Designing a nanobody against a bacterial lipocalin-like protein

The target is a bacterial lipocalin-like domain-containing protein: MTVDFTGTWAYRSLVNSPDLTLPFNDLAFGAGTLELTEPAACDIGGTLGGPGWSLVLSGTATPGEPPRLRWQGRGTIGGELWVYDYLGYLVPHWENGVGQTDTIVGSIVRSVPHSDGQAEAGVTATFFAVRA

The starting nanobody, numbered sequentially along its chain, is: QLQLVESGGGLVQPGGSLRLSCEASGFTVEEYYMYWYRQAPGKQRELVAFINPFGNTYYADSVKGRFTISRDNAKNTVYLQMNSLRPEDTAIYYCVTEEWSPDRVVFYWGKGTPVTVSS

This is the structural model for those sequences.
Amino acid sequence: MTVDFTGTWAYRSLVNSPDLTLPFNDLAFGAGTLELTEPAACDIGGTLGGPGWSLVLSGTATPGEPPRLRWQGRGTIGGELWVYDYLGYLVPHWENGVGQTDTIVGSIVRSVPHSDGQAEAGVTATFFAVRA
Amino acid sequence: QLQLVESGGGLVQPGGSLRLSCEASGFTVEEYYMYWYRQAPGKQRELVAFINPFGNTYYADSVKGRFTISRDNAKNTVYLQMNSLRPEDTAIYYCVTEEWSPDRVVFYWGKGTPVTVSS
Repeated sequence: MTVDFTGTWAYRSLVNSPDLTLPFNDLAFGAGTLELTEPAACDIGGTLGGPGWSLVLSGTATPGEPPRLRWQGRGTIGGELWVYDYLGYLVPHWENGVGQTDTIVGSIVRSVPHSDGQAEAGVTATFFAVRA
Repeated sequence: QLQLVESGGGLVQPGGSLRLSCEASGFTVEEYYMYWYRQAPGKQRELVAFINPFGNTYYADSVKGRFTISRDNAKNTVYLQMNSLRPEDTAIYYCVTEEWSPDRVVFYWGKGTPVTVSS
């Protein structure tokens, strides 16, 4: 596996809403700094975090066109366990692209509830991450 | 908890310079995206510049080459150095940050500091 997903990425996720009348900032779901590593071939490690919080990442990269990246993030935030699963890919470059920045896009799902169940398991969002 | 206090605005002639300051409390500016927005009367707020935890900066096309964002981590303060000011730079300038989490983004705005560029 020679896909270069490692490094530092500016991460954001958005609510999956079909309502085109919503202002863009009202779609904001989450944000953070995504640090991706490859501790062994085809393994994904690192962190997704911000000031005062982090999720420790573990997952795998699976061959494909493009290769699929799947990882889980786990951490304690506000004294509670938070778990999210991520599925995405490094966006292929256009052959004749101009200034195309490396980007990862994909989906996230809340794997366990938190906030006394107010944040329900199964909630999904779309994410993108841009190489910093 | 998170607070932003802007200062340094005022009346200046075209071609002049001002340095805006944004003193933060409740967080460390080095760890956050720090933004300057501005809003002219009757206009929508617009992003002017930001500096992020990686040290990268961004400038709107209208201010590139004239404005410089920087920070002083020891003073927990972000600056906007504004040179070659034009009447169209007249606006209230806001310091802004956002608090991140895996499933919440909260925006914090200062009260703003007015800048008037006129003869």

All structures and binding outcomes described here are computed, and none is measured in an experiment.

1. What happens on swapping the binder's glutamate 31 to aspartate, in the CDR1 loop? Predicted binding is essentially unchanged. Glu31 rests against the target's Pro51, while the shorter aspartate only grazes it, which suggests that this contact matters little. The starting design remains the best design so far.

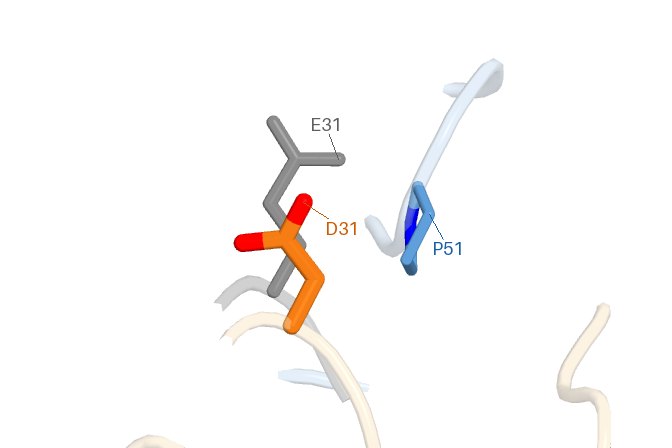
Glutamate 31 to aspartate near the target's Pro51, with the old side chain in gray, the new one in orange and target residues in blue. In every panel, a dashed line is a polar contact in that particular model; the text goes by what most predictions agree on, which may be fewer bonds.

2. How does the binder fare with phenylalanine 54 to glutamine, in CDR2? The swap is predicted to diminish binding sharply and is dropped. The phenylalanine ring lies against the target's Thr8, Thr33 and Ala132, whereas the mutant cannot be placed reliably on the target. A flexible, polar amide is probably a poor substitute for that flat, nonpolar surface.

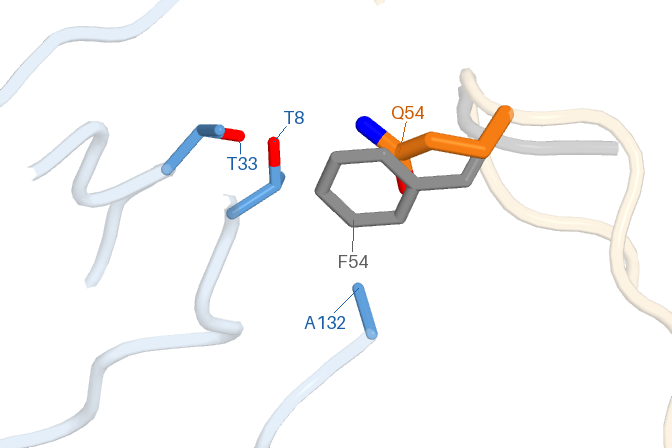
Phenylalanine 54 to glutamine, overlaid on the earlier pose, with the target's Thr8, Thr33 and Ala132.

3. What about two swaps in CDR3, aspartate 103 to asparagine and arginine 104 to aspartate? The result is a large predicted loss, and neither is kept. Asp103 forms a salt bridge with the target's Arg110, hydrogen bonds to its Tyr84 and His114, and sits against its Phe29, Trp82 and Tyr84. The binder's Arg104 bonds backbone to backbone with that same Phe29. The mutant has no dependable bound structure. Removing the charge that pairs with Arg110 is a plausible cause, but either swap could be responsible.

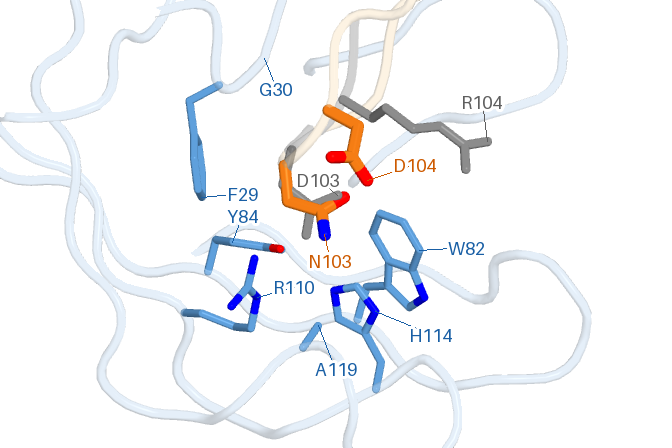
Aspartate 103 to asparagine and arginine 104 to aspartate, with the target's Phe29, Trp82, Tyr84, Arg110 and His114.

4. What does arginine 104 to proline do on its own? It is predicted to boost binding, and this mutant becomes the best design so far. Proline has no backbone NH to donate, and position 104 gives up its hydrogen bond to the target's Phe29, now only brushing that residue. The binder's Val105 takes over the backbone pairing, its Tyr37 gains a hydrogen bond to the target's Asn25, and its Phe107 meets the target's Ala28. Meanwhile, the binder's Glu31 leaves the target's Pro51, and its Phe54 leaves the target's Thr8 and Thr33. Proline's ring may hold CDR3 in a shape that fits better overall.

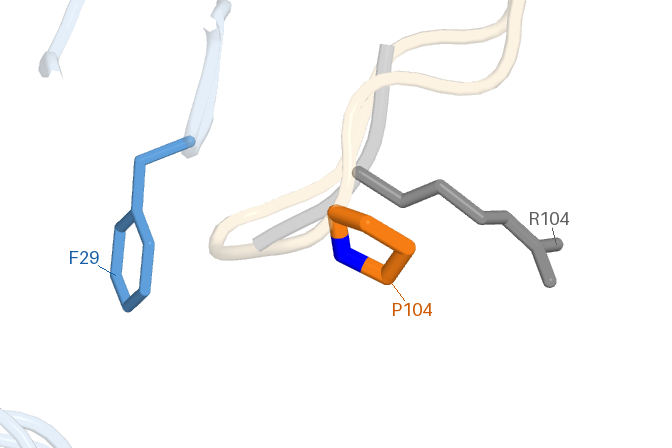
Arginine 104 to proline beside the target's Phe29.

5. How does CDR3 respond to tryptophan 100 to serine together with proline 102 to phenylalanine? Predicted binding is greatly reduced, so the pair is discarded. Trp100 lies on the target's Ala31 and Gly32 and has a backbone hydrogen bond with its Trp53. The binder's Pro102 nestles among the target's Trp53, Leu55, Ile77, Trp82 and Tyr84, a largely hydrophobic pocket. The mutant cannot be positioned with confidence, and the effects of the two swaps cannot be separated here.

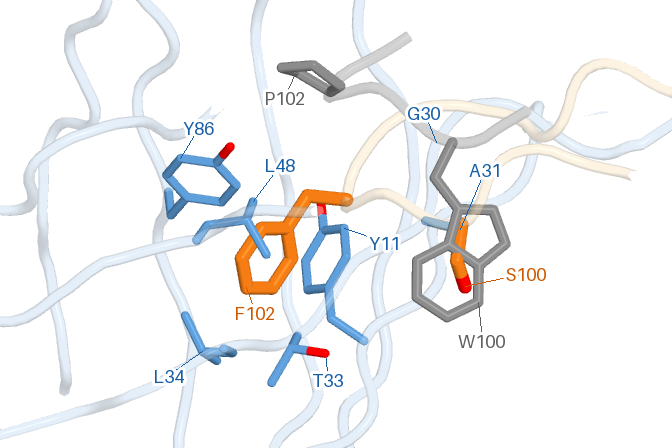
Tryptophan 100 to serine and proline 102 to phenylalanine, overlaid on the earlier pose, with the target's Tyr11, Ala31, Leu48 and Tyr86.

6. What follows from proline 104 to glycine, in the same loop? This is expected to reduce affinity severely, and proline stays. Pro104 hardly touches the target's Phe29, yet with glycine no convincing complex emerges. Glycine allows the backbone the most freedom and proline the least, so this position probably acts through loop shape. That fits the original arginine falling between the two.

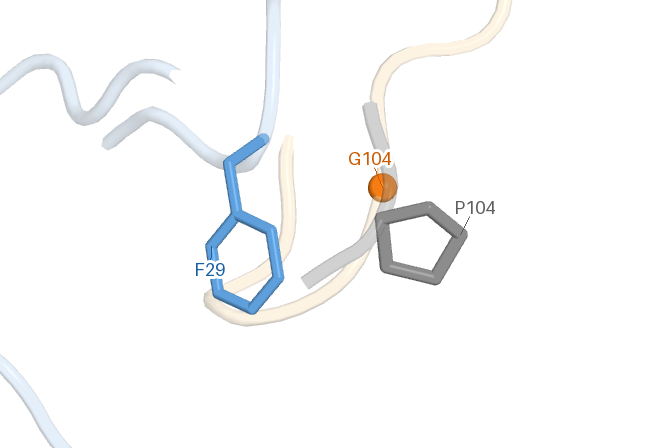
Proline 104 to glycine beside the target's Phe29.

7. What comes of pairing asparagine 56 to lysine, in CDR2, with tryptophan 100 to asparagine, in CDR3? Predicted binding is improved, and both swaps carry forward. Position 56 has no lasting contact with the target before or after. Asn100 loses touch with the target's Gly32 but stays against its Ala31, keeps the backbone bond with its Trp53, and adds another hydrogen bond to that residue. The binder's Phe54 settles onto the target's Thr8, Ala10 and Thr33, while its Asp103 and Phe107 stop pressing on the target's Tyr84 and Ala28, respectively. The added bond may help, though neither swap is tested alone.

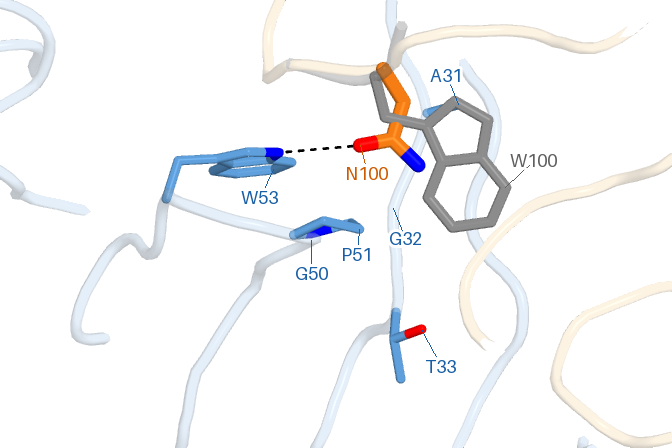
Tryptophan 100 to asparagine, with the target's Ala31, Gly32, Pro51 and Trp53.

8. How does proline 102 to phenylalanine behave as a single swap? It brings a large predicted loss and is not retained. Proline fills the pocket lined by the target's Trp53, Leu55, Ile77, Trp82 and Tyr84, but the mutant's placement is uncertain. An aromatic ring suits such neighbors chemically, so the trouble may be its bulk or the loss of proline's bend in CDR3.

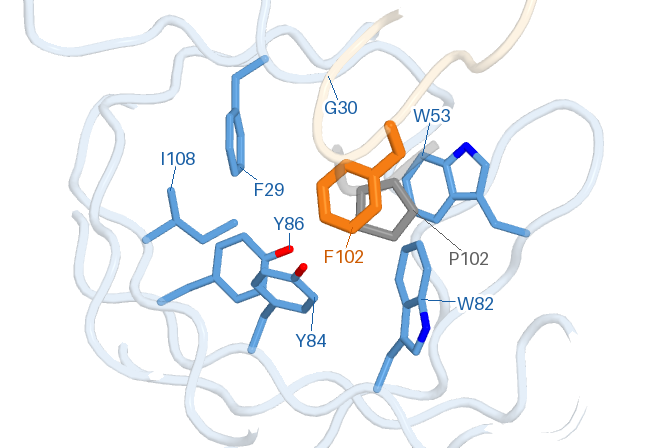
Proline 102 to phenylalanine, with the target's Phe29, Trp53, Trp82, Tyr84 and Ile108.

9. What is the effect of phenylalanine 54 to leucine, in CDR2? Predicted binding is much reduced, so phenylalanine remains. In the best design so far, its ring spans the target's Thr8, Ala10, Thr33 and Ala132, while leucine yields no trustworthy complex. Since both glutamine and leucine fare badly, this patch seems to call for a broad, flat ring as well as hydrophobicity.

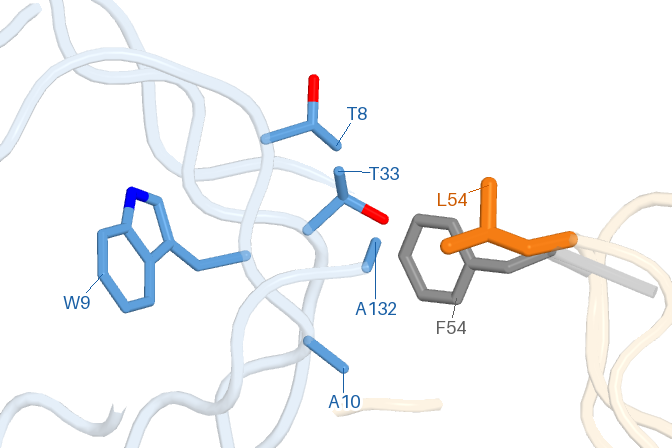
Phenylalanine 54 to leucine, overlaid on the earlier pose, with the target's Thr8, Ala10, Thr33 and Ala132.

10. Where does proline 102 to methionine, in CDR3, leave the binder? It is predicted to diminish binding greatly and is set aside. Proline's seat in the pocket around the target's Trp53 and Trp82 gives way to an unresolved arrangement. Methionine is nonpolar and more adaptable than phenylalanine, so the shared outcome suggests a need for proline's compactness or backbone constraint.

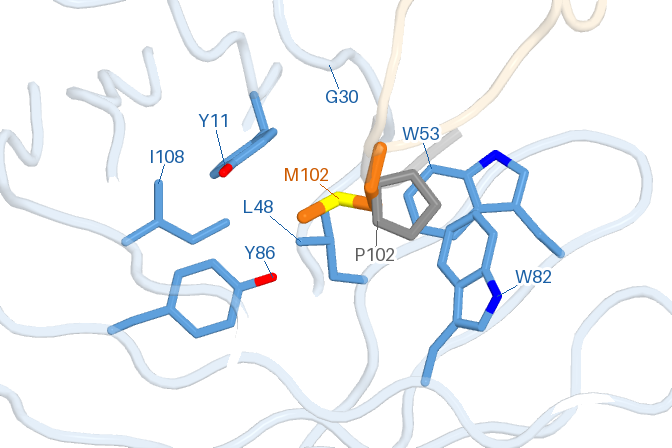
Proline 102 to methionine, with the target's Leu48, Trp53, Trp82, Tyr86 and Ile108.

11. And what of the neighboring swap, serine 101 to asparagine? A steep predicted loss follows, and serine is kept. Ser101 pairs its backbone with that of the target's Ala31, and the mutant has no well-defined position on the target. Asparagine could in principle make the same bond, so this contact does not explain the result. The larger side chain may simply lack room.

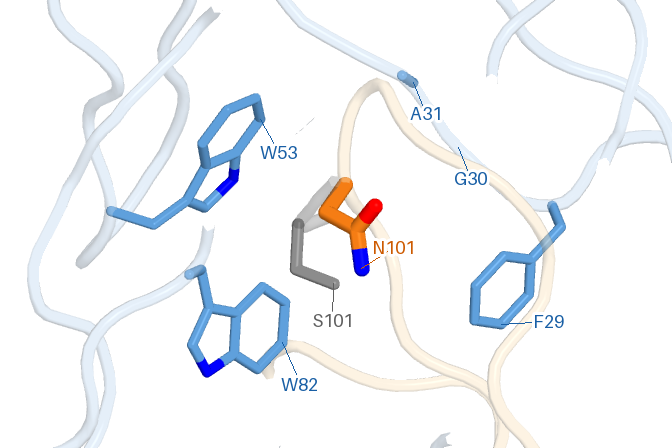
Serine 101 to asparagine, with the target's Phe29, Gly30, Ala31, Trp53 and Trp82.

12. What does asparagine 100 to threonine bring to CDR3? It is expected to enhance affinity, making this mutant the best design so far. Threonine keeps asparagine's contact with the target's Ala31 and its hydrogen bonding with the target's Trp53. The differences lie elsewhere, as the binder's Asp103 again rests on the target's Tyr84 and its Phe107 returns to the target's Ala28. Threonine branches close to the backbone, which may steady the loop while its hydroxyl preserves the polar link.

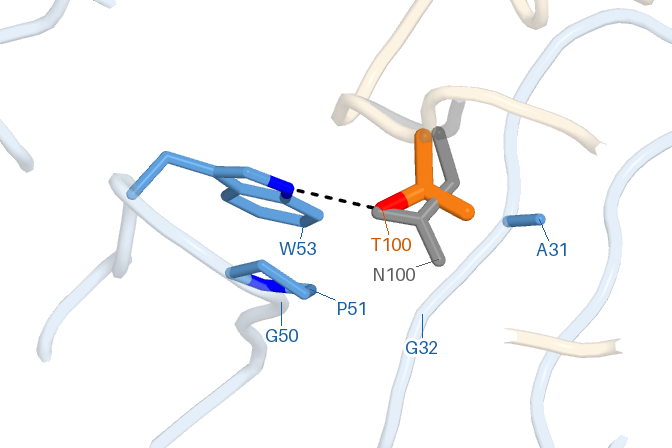
Asparagine 100 to threonine, with the target's Ala31, Gly32, Pro51 and Trp53.

13. How do threonine 100 to aspartate and proline 104 to leucine act together in CDR3? They are expected to reduce affinity substantially, and both are left behind. Asp100 holds on to the target's Ala31 and the backbone bond with its Trp53, but loses the additional hydrogen bond there. Leu104 restores the backbone bond to the target's Phe29 that arginine makes in the starting design. The lost bond, the new charge or a looser loop could each outweigh that recovery.

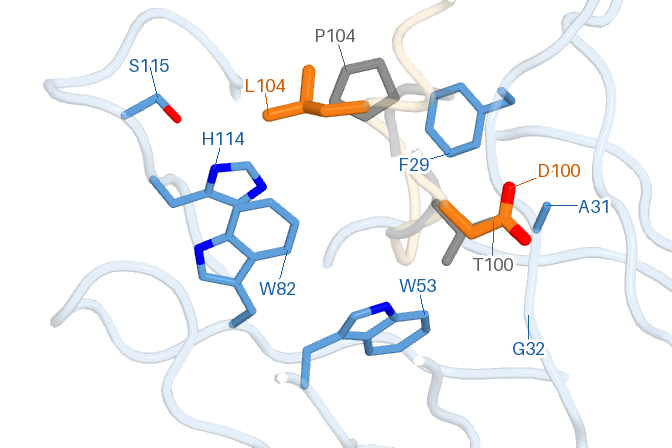
Threonine 100 to aspartate and proline 104 to leucine, with the target's Phe29, Ala31, Trp53 and Trp82.

14. What happens with glutamate 98 to aspartate, near the start of CDR3? Predicted binding is heavily reduced, and glutamate stays. Glu98 forms a salt bridge with the target's Arg12, whereas the mutant gives no credible bound arrangement. Aspartate carries the same charge on a side chain one carbon shorter, so reach is the likely issue.

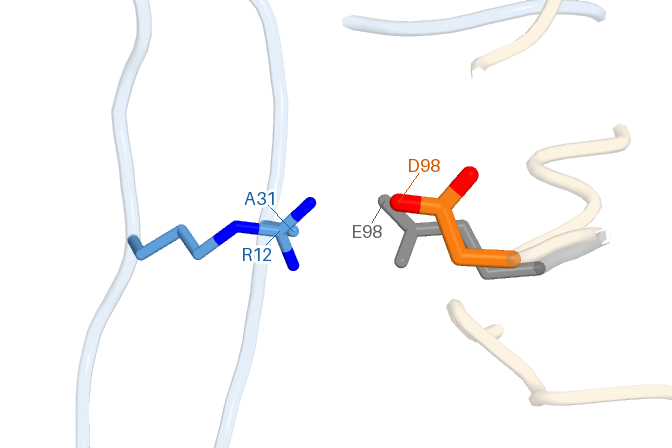
Glutamate 98 to aspartate, overlaid on the earlier pose, with the target's Arg12 and Ala31.

15. How does proline 53 to isoleucine, in CDR2, turn out? Predicted binding is about unchanged, and the swap is not adopted. Pro53 has no consistent contact with the target. Isoleucine skims the target's Thr33, while the binder's neighboring Phe54 loses its contact with that residue. These small changes may offset each other.

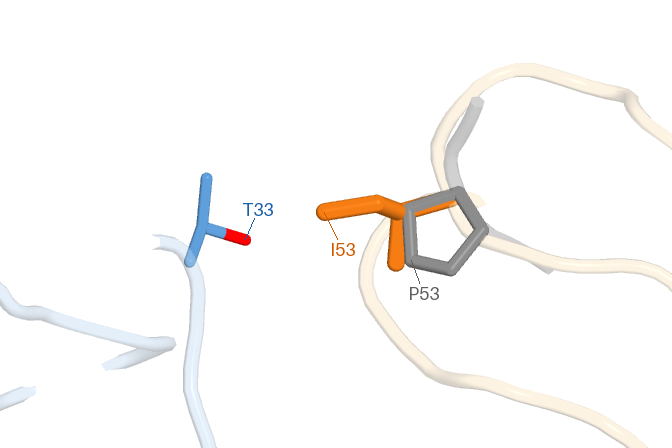
Proline 53 to isoleucine near the target's Thr33.

16. What results from threonine 100 to isoleucine, in CDR3? The predicted loss is large, so threonine is retained. Thr100 touches the target's Ala31 and hydrogen bonds with its Trp53, but the mutant cannot be reliably located on the target. Isoleucine shares threonine's branching without its hydroxyl. Tryptophan is tolerated in earlier designs without the extra hydrogen bond, so the cause may be that missing bond combined with added bulk at the branch.

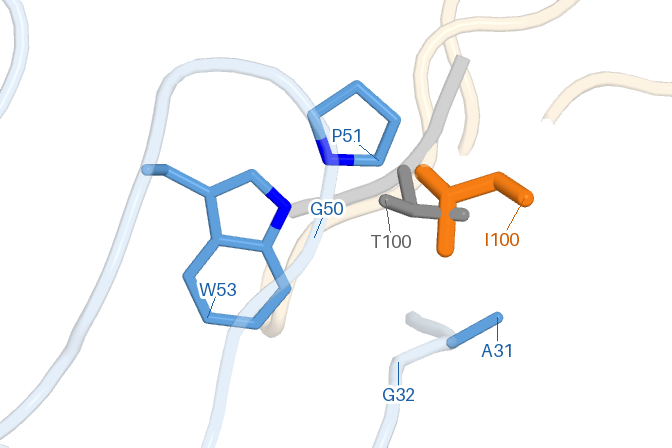
Threonine 100 to isoleucine, with the target's Ala31, Gly32, Pro51 and Trp53.

17. What if threonine 100 to isoleucine is joined by aspartate 103 to phenylalanine? The pair is predicted to diminish binding markedly, and the best design so far stands. Thr100 bonds with the target's Trp53, while Asp103 lies against the target's Phe29, bonds to its Tyr84 and pairs with its Arg110. Neither new side chain can supply those polar links, and no clear complex emerges. Ile100 alone already brings a large predicted loss, so the role of Phe103 is unknown.

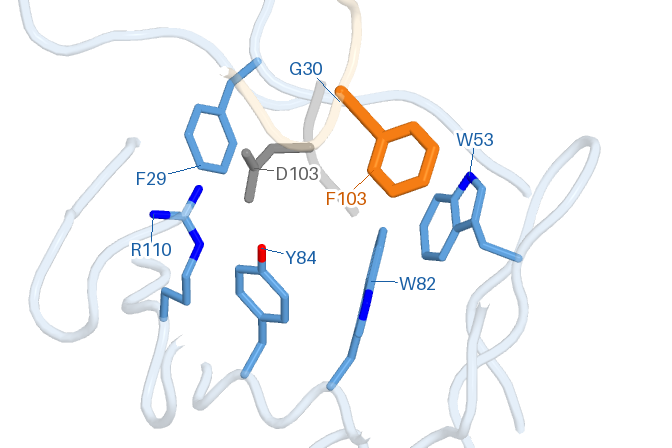
Aspartate 103 to phenylalanine, with the target's Phe29, Trp82, Tyr84 and Arg110.

The best design overall is mutant 12, which carries asparagine 56 to lysine, tryptophan 100 to threonine and arginine 104 to proline. Its predicted binding is greatly improved over the start, although confidence in its modelled interface is only moderate.

Its sequence is: QLQLVESGGGLVQPGGSLRLSCEASGFTVEEYYMYWYRQAPGKQRELVAFINPFGKTYYADSVKGRFTISRDNAKNTVYLQMNSLRPEDTAIYYCVTEETSPDPVVFYWGKGTPVTVSS

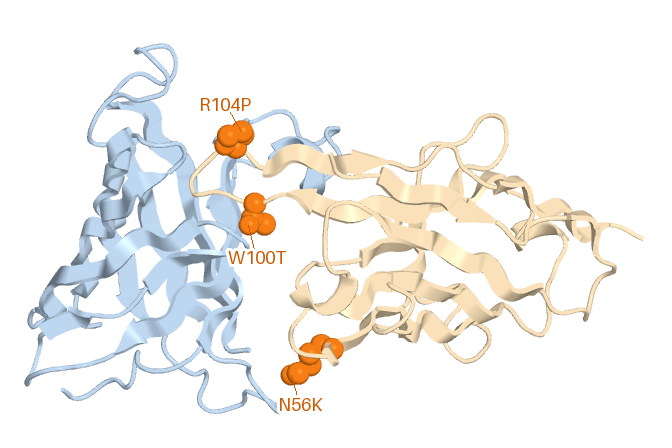
The whole final complex, with the target in pale blue, the binder in pale orange and side chains that differ from the start as orange spheres.

Against this target, the predictions favor an interface carried mainly by CDR3. Binder position 98 suits an acid long enough to reach the target's Arg12, and position 100 does best with threonine, small, uncharged and able to hydrogen bond with the target's Trp53. The binder's Ser101 and Val105 pair their backbones with the target's Ala31 and Phe29, while its compact Pro102 occupies the hydrophobic pocket. Its Asp103 complements the target's Arg110 and Tyr84, though it is never swapped alone, and its Pro104 appears to shape the loop. Outside CDR3, the predictions favor an aromatic ring at binder position 54, over the target's Thr8, Ala10, Thr33 and Ala132.

The swaps tried at binder positions 31 and 53 make little difference, and the contribution of Lys56 is unresolved. The predictions argue against shortening Glu98, placing isoleucine at 100, enlarging Ser101 or Pro102, putting glycine at 104, or giving up the ring of Phe54.